# Editing a nanobody against pyrimidine/purine nucleoside phosphorylase

The target is pyrimidine/purine nucleoside phosphorylase from Gammaproteobacteria.

Target sequence: MPEINQYFDGQVVSIAYQGEHLATTVGVMQSGRYTFNTTQHETMSIIDGEVRVKFAQHTEFTRFSSGSQFQVEADSQFDIEVLRPSAYLCTYS

Starting nanobody, numbered sequentially like the target: QVQLQESGGGLVQAGGSLRLSCAASGSTSRIVATGWYRQAPGKQRELLASINKRGITSYADSVKDRFTISRDNAKNTVYLQINSLKPEDTAVYYCNSLVKKSPIRHVEYWGQGTQVTVSS

Co-folded model of the target and the binder:
């Protein structure tokens, strides 16, 4: 049975599974601002939606919309502003 | 299992300060990050600050100049220093810890909350 993650009092929900090559989550985020903390390297693909992301040690937000992706190193953090409800796929390496 | 206990709330005059504490017990070695939230009556819970196990912090824009999050690893306690308090800061303050169950599975744990009331 696929496992469910809930973050930020249920504002972000994902489903976890083992992909062919990498552990993977598929999730949805309500509009809002969140701080994500990583333990592994993550590649996050925005499937449907629009977000702005400020990486650790960066001073500015970068926009990511449907079809774009970004990576975050292990043991790091990013702030994300979800401009409208968005769906994503995240792989862990 | 992780248990979180908030303390340090209370009644304070505008302009004053409080230090809130979030003491963690149980299986604390797998805590990835701890955050502070607040919820005023009739409003949604809002994230104020977070700190991860490497000490990286983040703050909501509304509080970044007045609030400071810190951690004492020896005591398994995360603090929120809340300065220059205003009546609109009146709320129940909650701590929350994100616990890693596996590389891709995490669970949130919440404390019971501590009331902060700021009089004018």
């Amino acid at each position: 049975m696929p496992e469910i993650n809930q973050y930020f009092d249920g504002q972000v929900v994902s489903i976890a599974y083992q992909g062919e090559h990498l552990a993977t989550t598929v999730g949805v985020m309500q509009s809002g601002r969140y701080t994500f903390n990583t333990t592994q390297h993550e590649t996050m693909s925005i499937i449907d939606g629009e977000v702005r992301v400020k990486f650790a040690q960066h001073t500015e937000f970068t926009r990511f919309s449907s079809g774009s992706q970004f990576q975050v190193e292990a043991d790091s953090q990013f702030d994300i502003e979800v401009l409208r409800p968005s769906a994503y796929l995240c792989t862990y390496s | 299992q992780v248990q979180l206990q908030e303390s340090g709330g209370g009644l304070v005059q505008a302009g004053g300060s409080l230090r809130l504490s979030c003491a963690a017990s149980g299986s604390t070695s797998r805590i990835v990050a701890t955050g502070w939230y607040r919820q005023a009556p009739g409003k949604q819970r809002e994230l104020l600050a977070s700190i991860n196990k490497r000490g990286i912090t983040s703050y909501a824009d509304s509080v970044k100049d007045r609030f400071t999050i810190s951690r004492d690893n020896a005591k398994n306690t995360v603090y929120l220093q809340i300065n220059s308090l205003k009546p609109e800061d009146t709320a129940v303050y909650y701590c929350n810890s994100l616990v890693k169950k596996s590389p891709i599975r995490h669970v949130e744990y919440w404390g019971q909350g501590t009331q902060v009331t700021v009089s004018s």

Every structure and every effect on binding described here is a computational prediction, not a measurement.

## Step 1: A33Y + E108V

Bearing A33Y + E108V, the nanobody is predicted to bind far less strongly, and the starting sequence remains the working design. In CDR1, A33 rests against target N37. In CDR3, E108 lies against target Y7 and hydrogen-bonds to the backbone of target F8 and D9. Tyrosine may crowd the first site, and valine cannot make the polar bonds at the second. The variant has no reliable pose, however, and neither edit can be blamed individually.

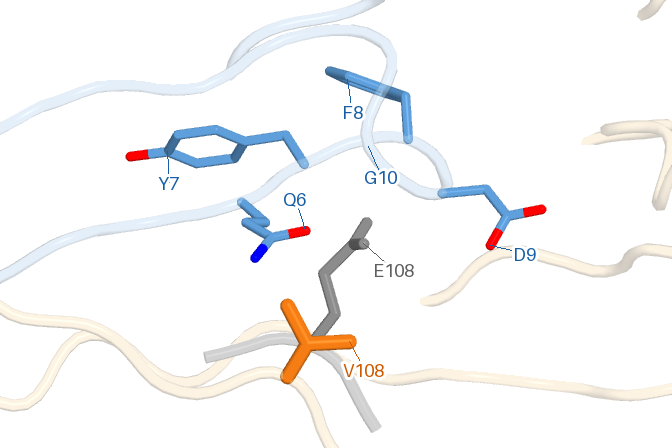
E108V near target Y7, F8 and D9, with the old side chain gray, the new one orange and target residues blue. Here and below, any dashes link polar atoms that lie close in one sampled model; the text follows the consensus of the predictions, so the two can differ.

## Step 2: S50N

The S50N variant, modelled with the target, appears to be a stronger binder and becomes the working design. In CDR2, S50 only grazes target T35, N37 and Q77. Asparagine packs against T35 and hydrogen-bonds to the other two, so its longer reach and amide group probably suit this polar strand surface. The binder's framework residue L47 also settles against target Y34 and T35, although its W110 leaves target D9.

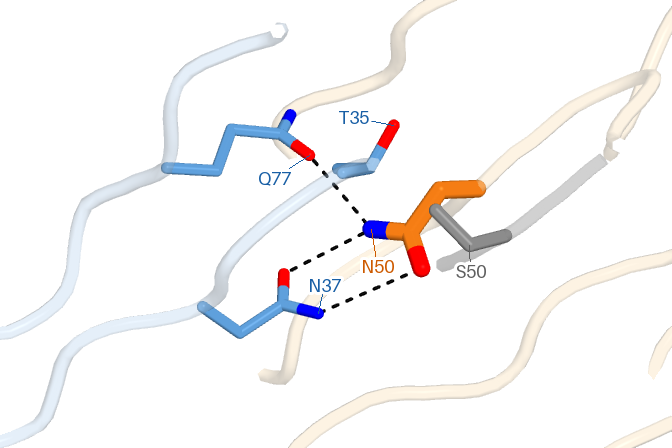
S50N with target T35, N37 and Q77.

## Step 3: A33V + I104D

Against the working design, A33V + I104D is predicted to be much the weaker binder and is dropped. Valine adds a branch where A33 meets target N37, while aspartate puts a charge where CDR3 residue I104 touches target A23 and Y92. Either crowding or the cost of burying a charge could be responsible, but no dependable pose emerges to tell them apart.

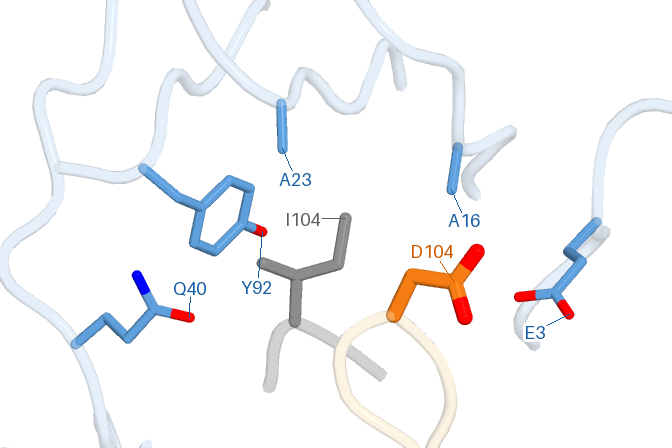
I104D overlaid on the earlier design's pose, near target A16, A23 and Y92.

## Step 4: E108Y

The computed outcome for E108Y is a loss in binding, so glutamate stays. Tyrosine still lies against target Y7 but gives up the hydrogen bonds to the backbone of target F8 and D9. The binder's L98 also loses contact with Y7, and a new salt bridge from binder R45 to D9 does not compensate. This target loop seems to favor a carboxylate, which accepts hydrogen bonds well from backbone amides.

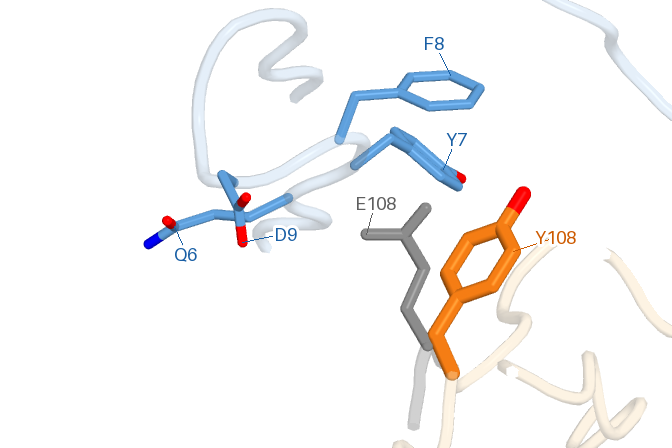
E108Y beside target Q6, Y7, F8 and D9.

## Step 5: I56V

With I56V, the nanobody is expected to bind less strongly, and the edit is discarded. In CDR2, I56 packs against target Q77 and forms a backbone hydrogen bond with it. Valine keeps the packing but loses that bond, although binder N52 gains one to Q77. A side chain shorter by one carbon may seat this part of the loop less well.

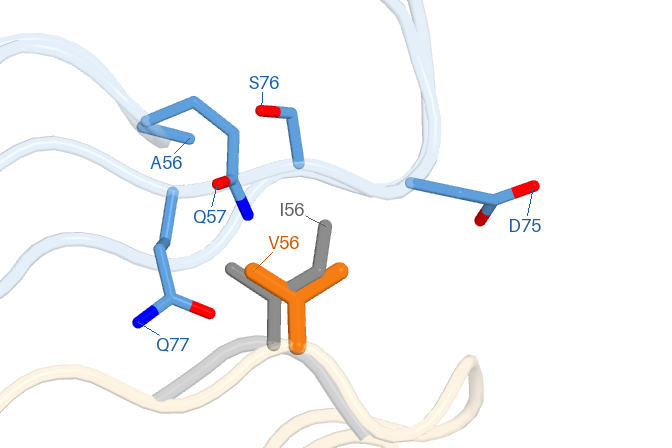
I56V near target S76 and Q77.

## Step 6: N52H

In the modelled complex, N52H looks like a stronger binder, and it is carried forward. By this stage, CDR2 residue N52 makes only glancing contact with target N37, D75 and S76. Histidine packs against N37 and D75 and hydrogen-bonds to the backbone of target T38 and S76. Its ring plausibly fills the gap while satisfying the polar groups around it, outweighing the lost salt bridge between binder K53 and D75.

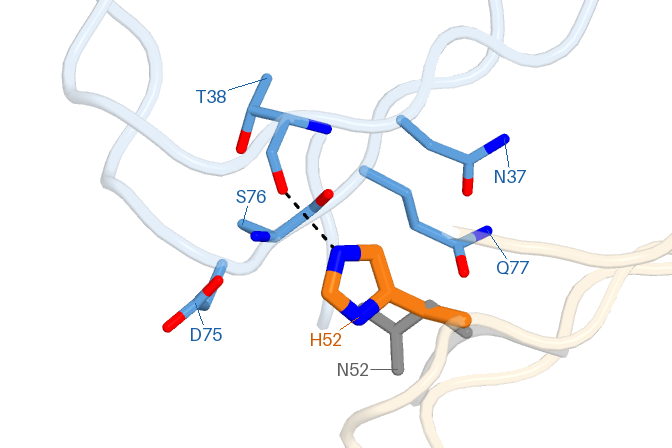
N52H among target N37, T38, D75, S76 and Q77.

## Step 7: I104S

Compared with the working design, I104S is predicted to be the stronger binder and takes its place. Isoleucine touches target A16, A23, T25 and Y92. Serine retains just the Y92 contact and the backbone hydrogen bond to target N5, while binder K100 gains a hydrogen bond to target Q40. Reduced packing does not readily explain a gain, but a small residue may let CDR3 settle more comfortably.

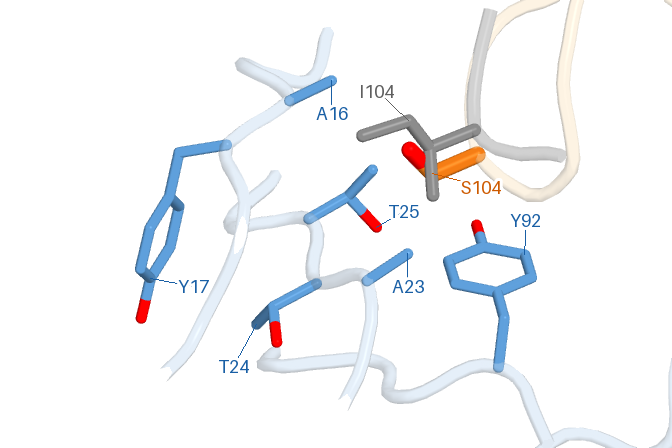
I104S facing target A16, A23, T25 and Y92.

## Step 8: H52G

For H52G, the predicted result is a large loss, and histidine is retained. Glycine merely brushes target N37 and Q77, giving up the ring's packing and its hydrogen bonds to the target backbone. Binder R54 also loses its salt bridge to target D75, and binder I56 comes away from target S76. Histidine thus appears to support the neighboring CDR2 contacts as well as its own.

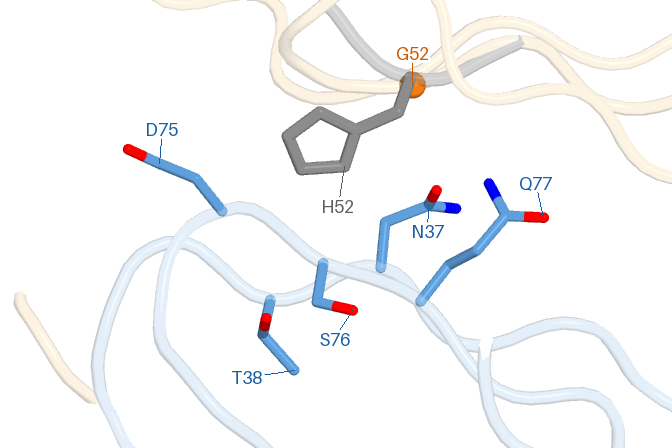
H52G with target N37, T38, D75, S76 and Q77.

## Step 9: L98F

Carrying L98F, the nanobody is predicted to bind less strongly, so leucine stays. Both side chains at this CDR3 position pack against target Y7, and no other contact changes. The contacts therefore do not explain the result, though the larger, more rigid ring may fit less well.

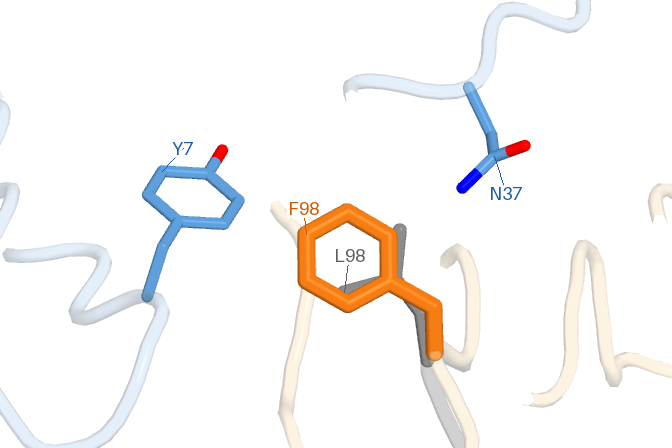
L98F near target Y7 and N37.

## Step 10: H106Y

The H106Y variant is modelled as a weaker binder and is set aside. In CDR3, H106 packs against target Y7, hydrogen-bonds to it, and forms a backbone hydrogen bond with target N5. Tyrosine preserves the packing and the backbone bond but hydrogen-bonds to target T39 in place of Y7. Binder P103 also loses contact with target Q40. The longer side chain may be poorly placed to bond with Y7.

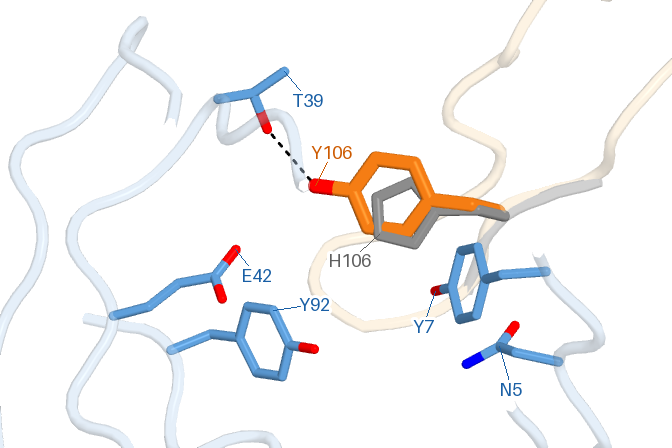
H106Y among target N5, Y7, T39, E42 and Y92.

## Step 11: H106S

Relative to the working design, H106S is predicted to bind about equally well, and histidine is kept. Serine reproduces histidine's contacts with target N5 and Y7, including the hydrogen bond to Y7 that tyrosine lacks. Nearby, binder K100 trades its hydrogen bonds to target T39 and Q40 for a salt bridge with target E42. A well-placed polar group seems to matter more at position 106 than a ring.

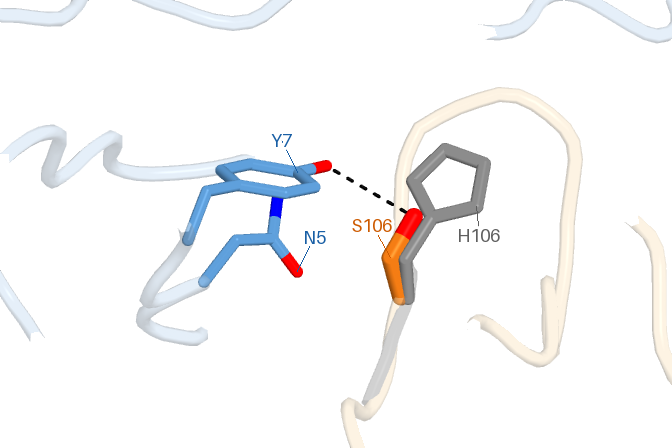
H106S beside target N5 and Y7.

## Step 12: S104Y

The computed effect of S104Y is a large loss in binding, and serine remains. Tyrosine covers target A16, A23, T25 and Y92, much as isoleucine did. However, the backbone hydrogen bonds from binder positions 104 and 106 to target N5 disappear, as do those from binder K100 to target T39 and Q40. The bulky ring probably pushes CDR3 out of alignment, consistent with serine outperforming isoleucine.

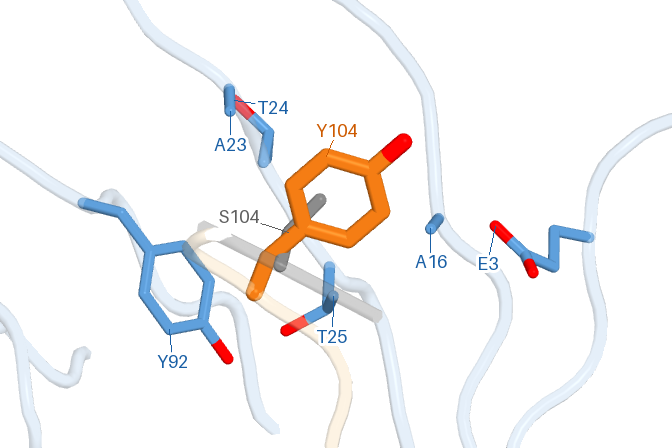
S104Y near target A16, A23, T25 and Y92.

## Step 13: S58D

With S58D, the nanobody is expected to bind less strongly, and the edit is not kept. In CDR2, S58 hydrogen-bonds to target T35 and D79. Aspartate still bonds with T35 but places a negative charge close to that of D79. Repulsion is the likely cause, and it may also explain why binder H52 and I56 lose contacts with target S76.

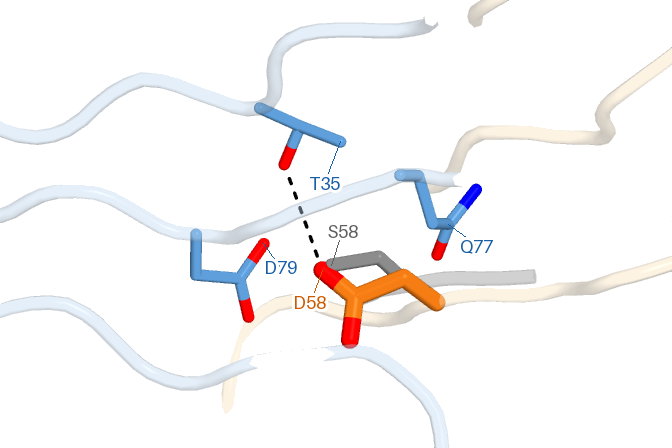
S58D with target T35, Q77 and D79.

## Step 14: I56L + K100E

Modelled with the target, I56L + K100E appears to be a stronger binder, and both edits join the working design. Leucine keeps isoleucine's packing against target S76 and Q77, while the backbone hydrogen bond to Q77 passes to binder T57. In CDR3, glutamate retains lysine's packing and hydrogen bond with target T39 but lacks the bond to target Q40. These contacts offer no clear reason for the gain, and neither edit can be credited alone.

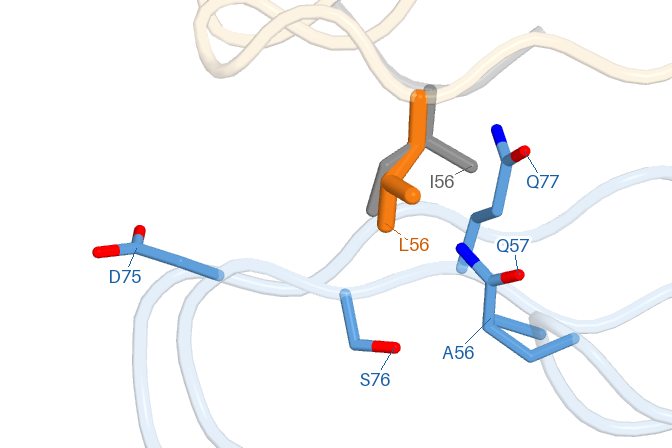
I56L near target D75, S76 and Q77.

## Step 15: L98D

Set against the working design, L98D is predicted to be a far weaker binder and is rejected. Aspartate hydrogen-bonds to target N37 but abandons leucine's packing against target Y7. Binder H106 also loses its backbone bond to target N5 and now bonds to Y7 through its backbone instead of its side chain. Together with L98F, this suggests that the site needs a nonpolar side chain of about leucine's size and shape.

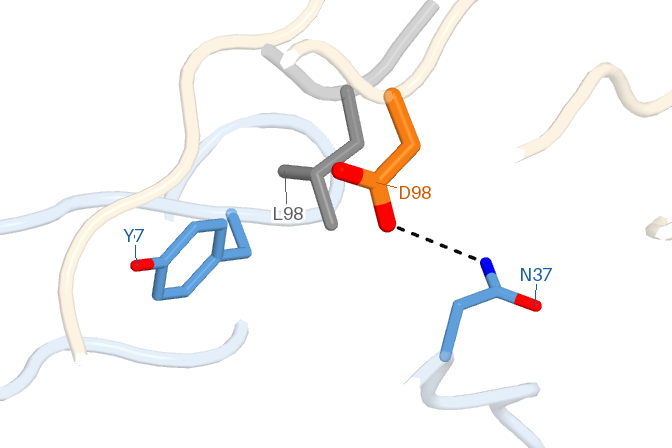
L98D with target Y7 and N37.

## Step 16: T28V + K101R

The predicted outcome for T28V + K101R is essentially a draw, and the working design is unchanged. Neither position 28 in CDR1 nor position 101 in CDR3 touches the target consistently, before or after editing. Valine preserves threonine's shape and arginine preserves lysine's charge, so little effect is reasonable.

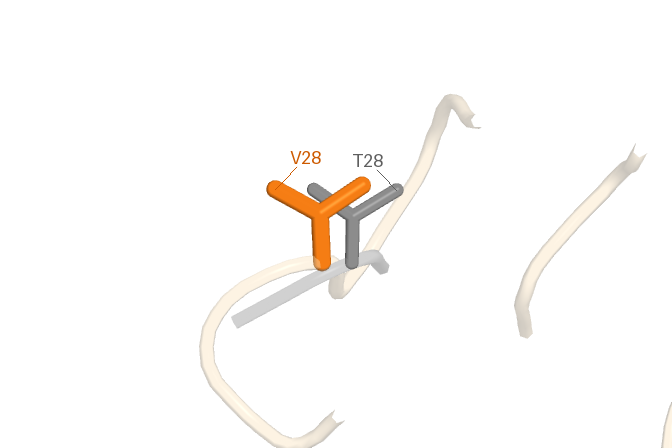
T28V, with no target residue close enough to be drawn.

## Step 17: R105P

Bearing R105P, the nanobody is predicted to bind less strongly, so arginine stays. In CDR3, R105 packs against target E3 and A16 and forms a salt bridge with E3. Proline touches A16 and target T25 but has no charge to offer. Its constrained backbone may also reshape the loop, since binder S104 loses its backbone bond to target N5 and binder E100 its bond to target T39.

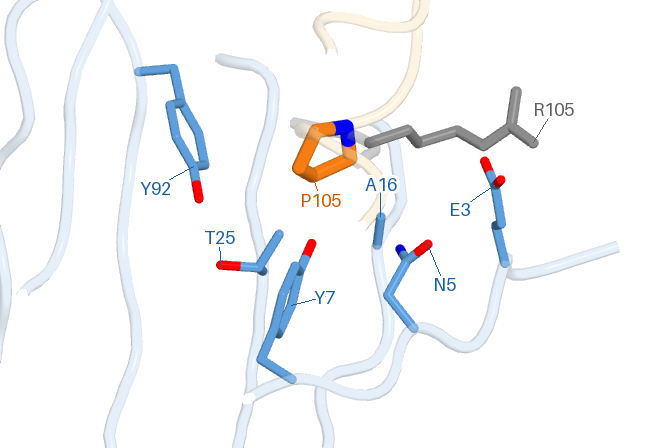
R105P among target E3, N5, A16 and T25.

## Step 18: R54E + E108G

The R54E + E108G variant is modelled as a far weaker binder and is discarded. In CDR2, R54 forms a salt bridge with target D75, which glutamate would be expected to repel. Glycine at 108 removes the side chain that engages target Y7, F8 and D9. Both changes are plausibly harmful, but the variant adopts no trustworthy pose and their effects cannot be separated.

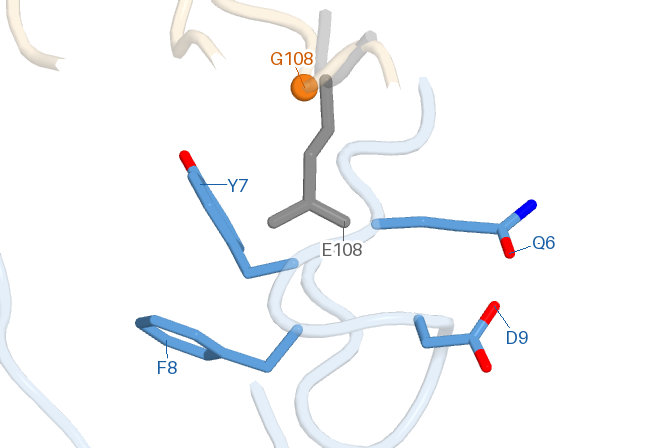
E108G overlaid on the earlier design's pose, beside target Y7, F8 and D9.

## The final design and the target's preferences

The best design comes from step 14 and carries S50N + N52H + I56L + K100E + I104S. It is predicted to bind far more strongly than the starting nanobody, with a confidently modelled interface.

Final sequence: QVQLQESGGGLVQAGGSLRLSCAASGSTSRIVATGWYRQAPGKQRELLANIHKRGLTSYADSVKDRFTISRDNAKNTVYLQINSLKPEDTAVYYCNSLVEKSPSRHVEYWGQGTQVTVSS

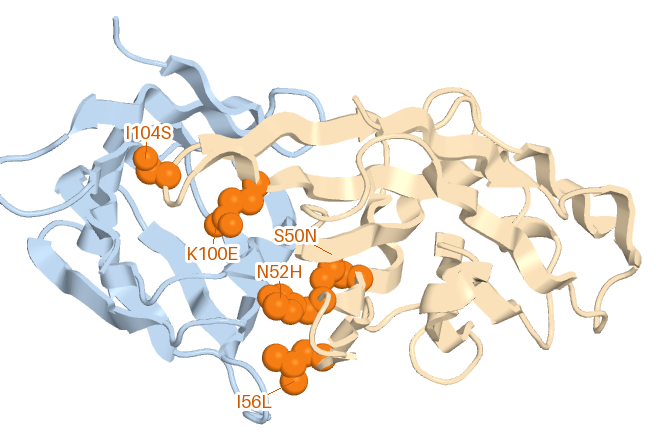
The final complex, with the target pale blue, the binder pale orange and side chains that differ from the start as orange spheres.

In CDR2, the predictions favor polar side chains large enough to reach the target: asparagine at 50 for target T35 and N37, and histidine at 52 for target N37, T38 and D75. Neutral serine at 58 suits target D79, and arginine at 54 complements target D75. At 56, isoleucine fares better than valine against target Q77, while leucine is supported only together with glutamate at 100.

In CDR3, they favor surrounding target Y7 with leucine at 98, a compact hydrogen-bonding residue such as histidine or serine at 106, and glutamate at 108, which also reaches the backbone of target F8 and D9. A small serine is preferred at 104, as is arginine at 105 opposite target E3. Alanine is the cautious choice at CDR1 position 33, although larger residues there appear only in paired edits.

The predictions argue against tyrosine at 104, 106 or 108, phenylalanine at 98, aspartate at 58 or 98, glycine at 52 and proline at 105. Overall, they favor a binder that fills the polar gaps at CDR2 and keeps CDR3 free of bulk that could disturb its backbone hydrogen bonds to target N5.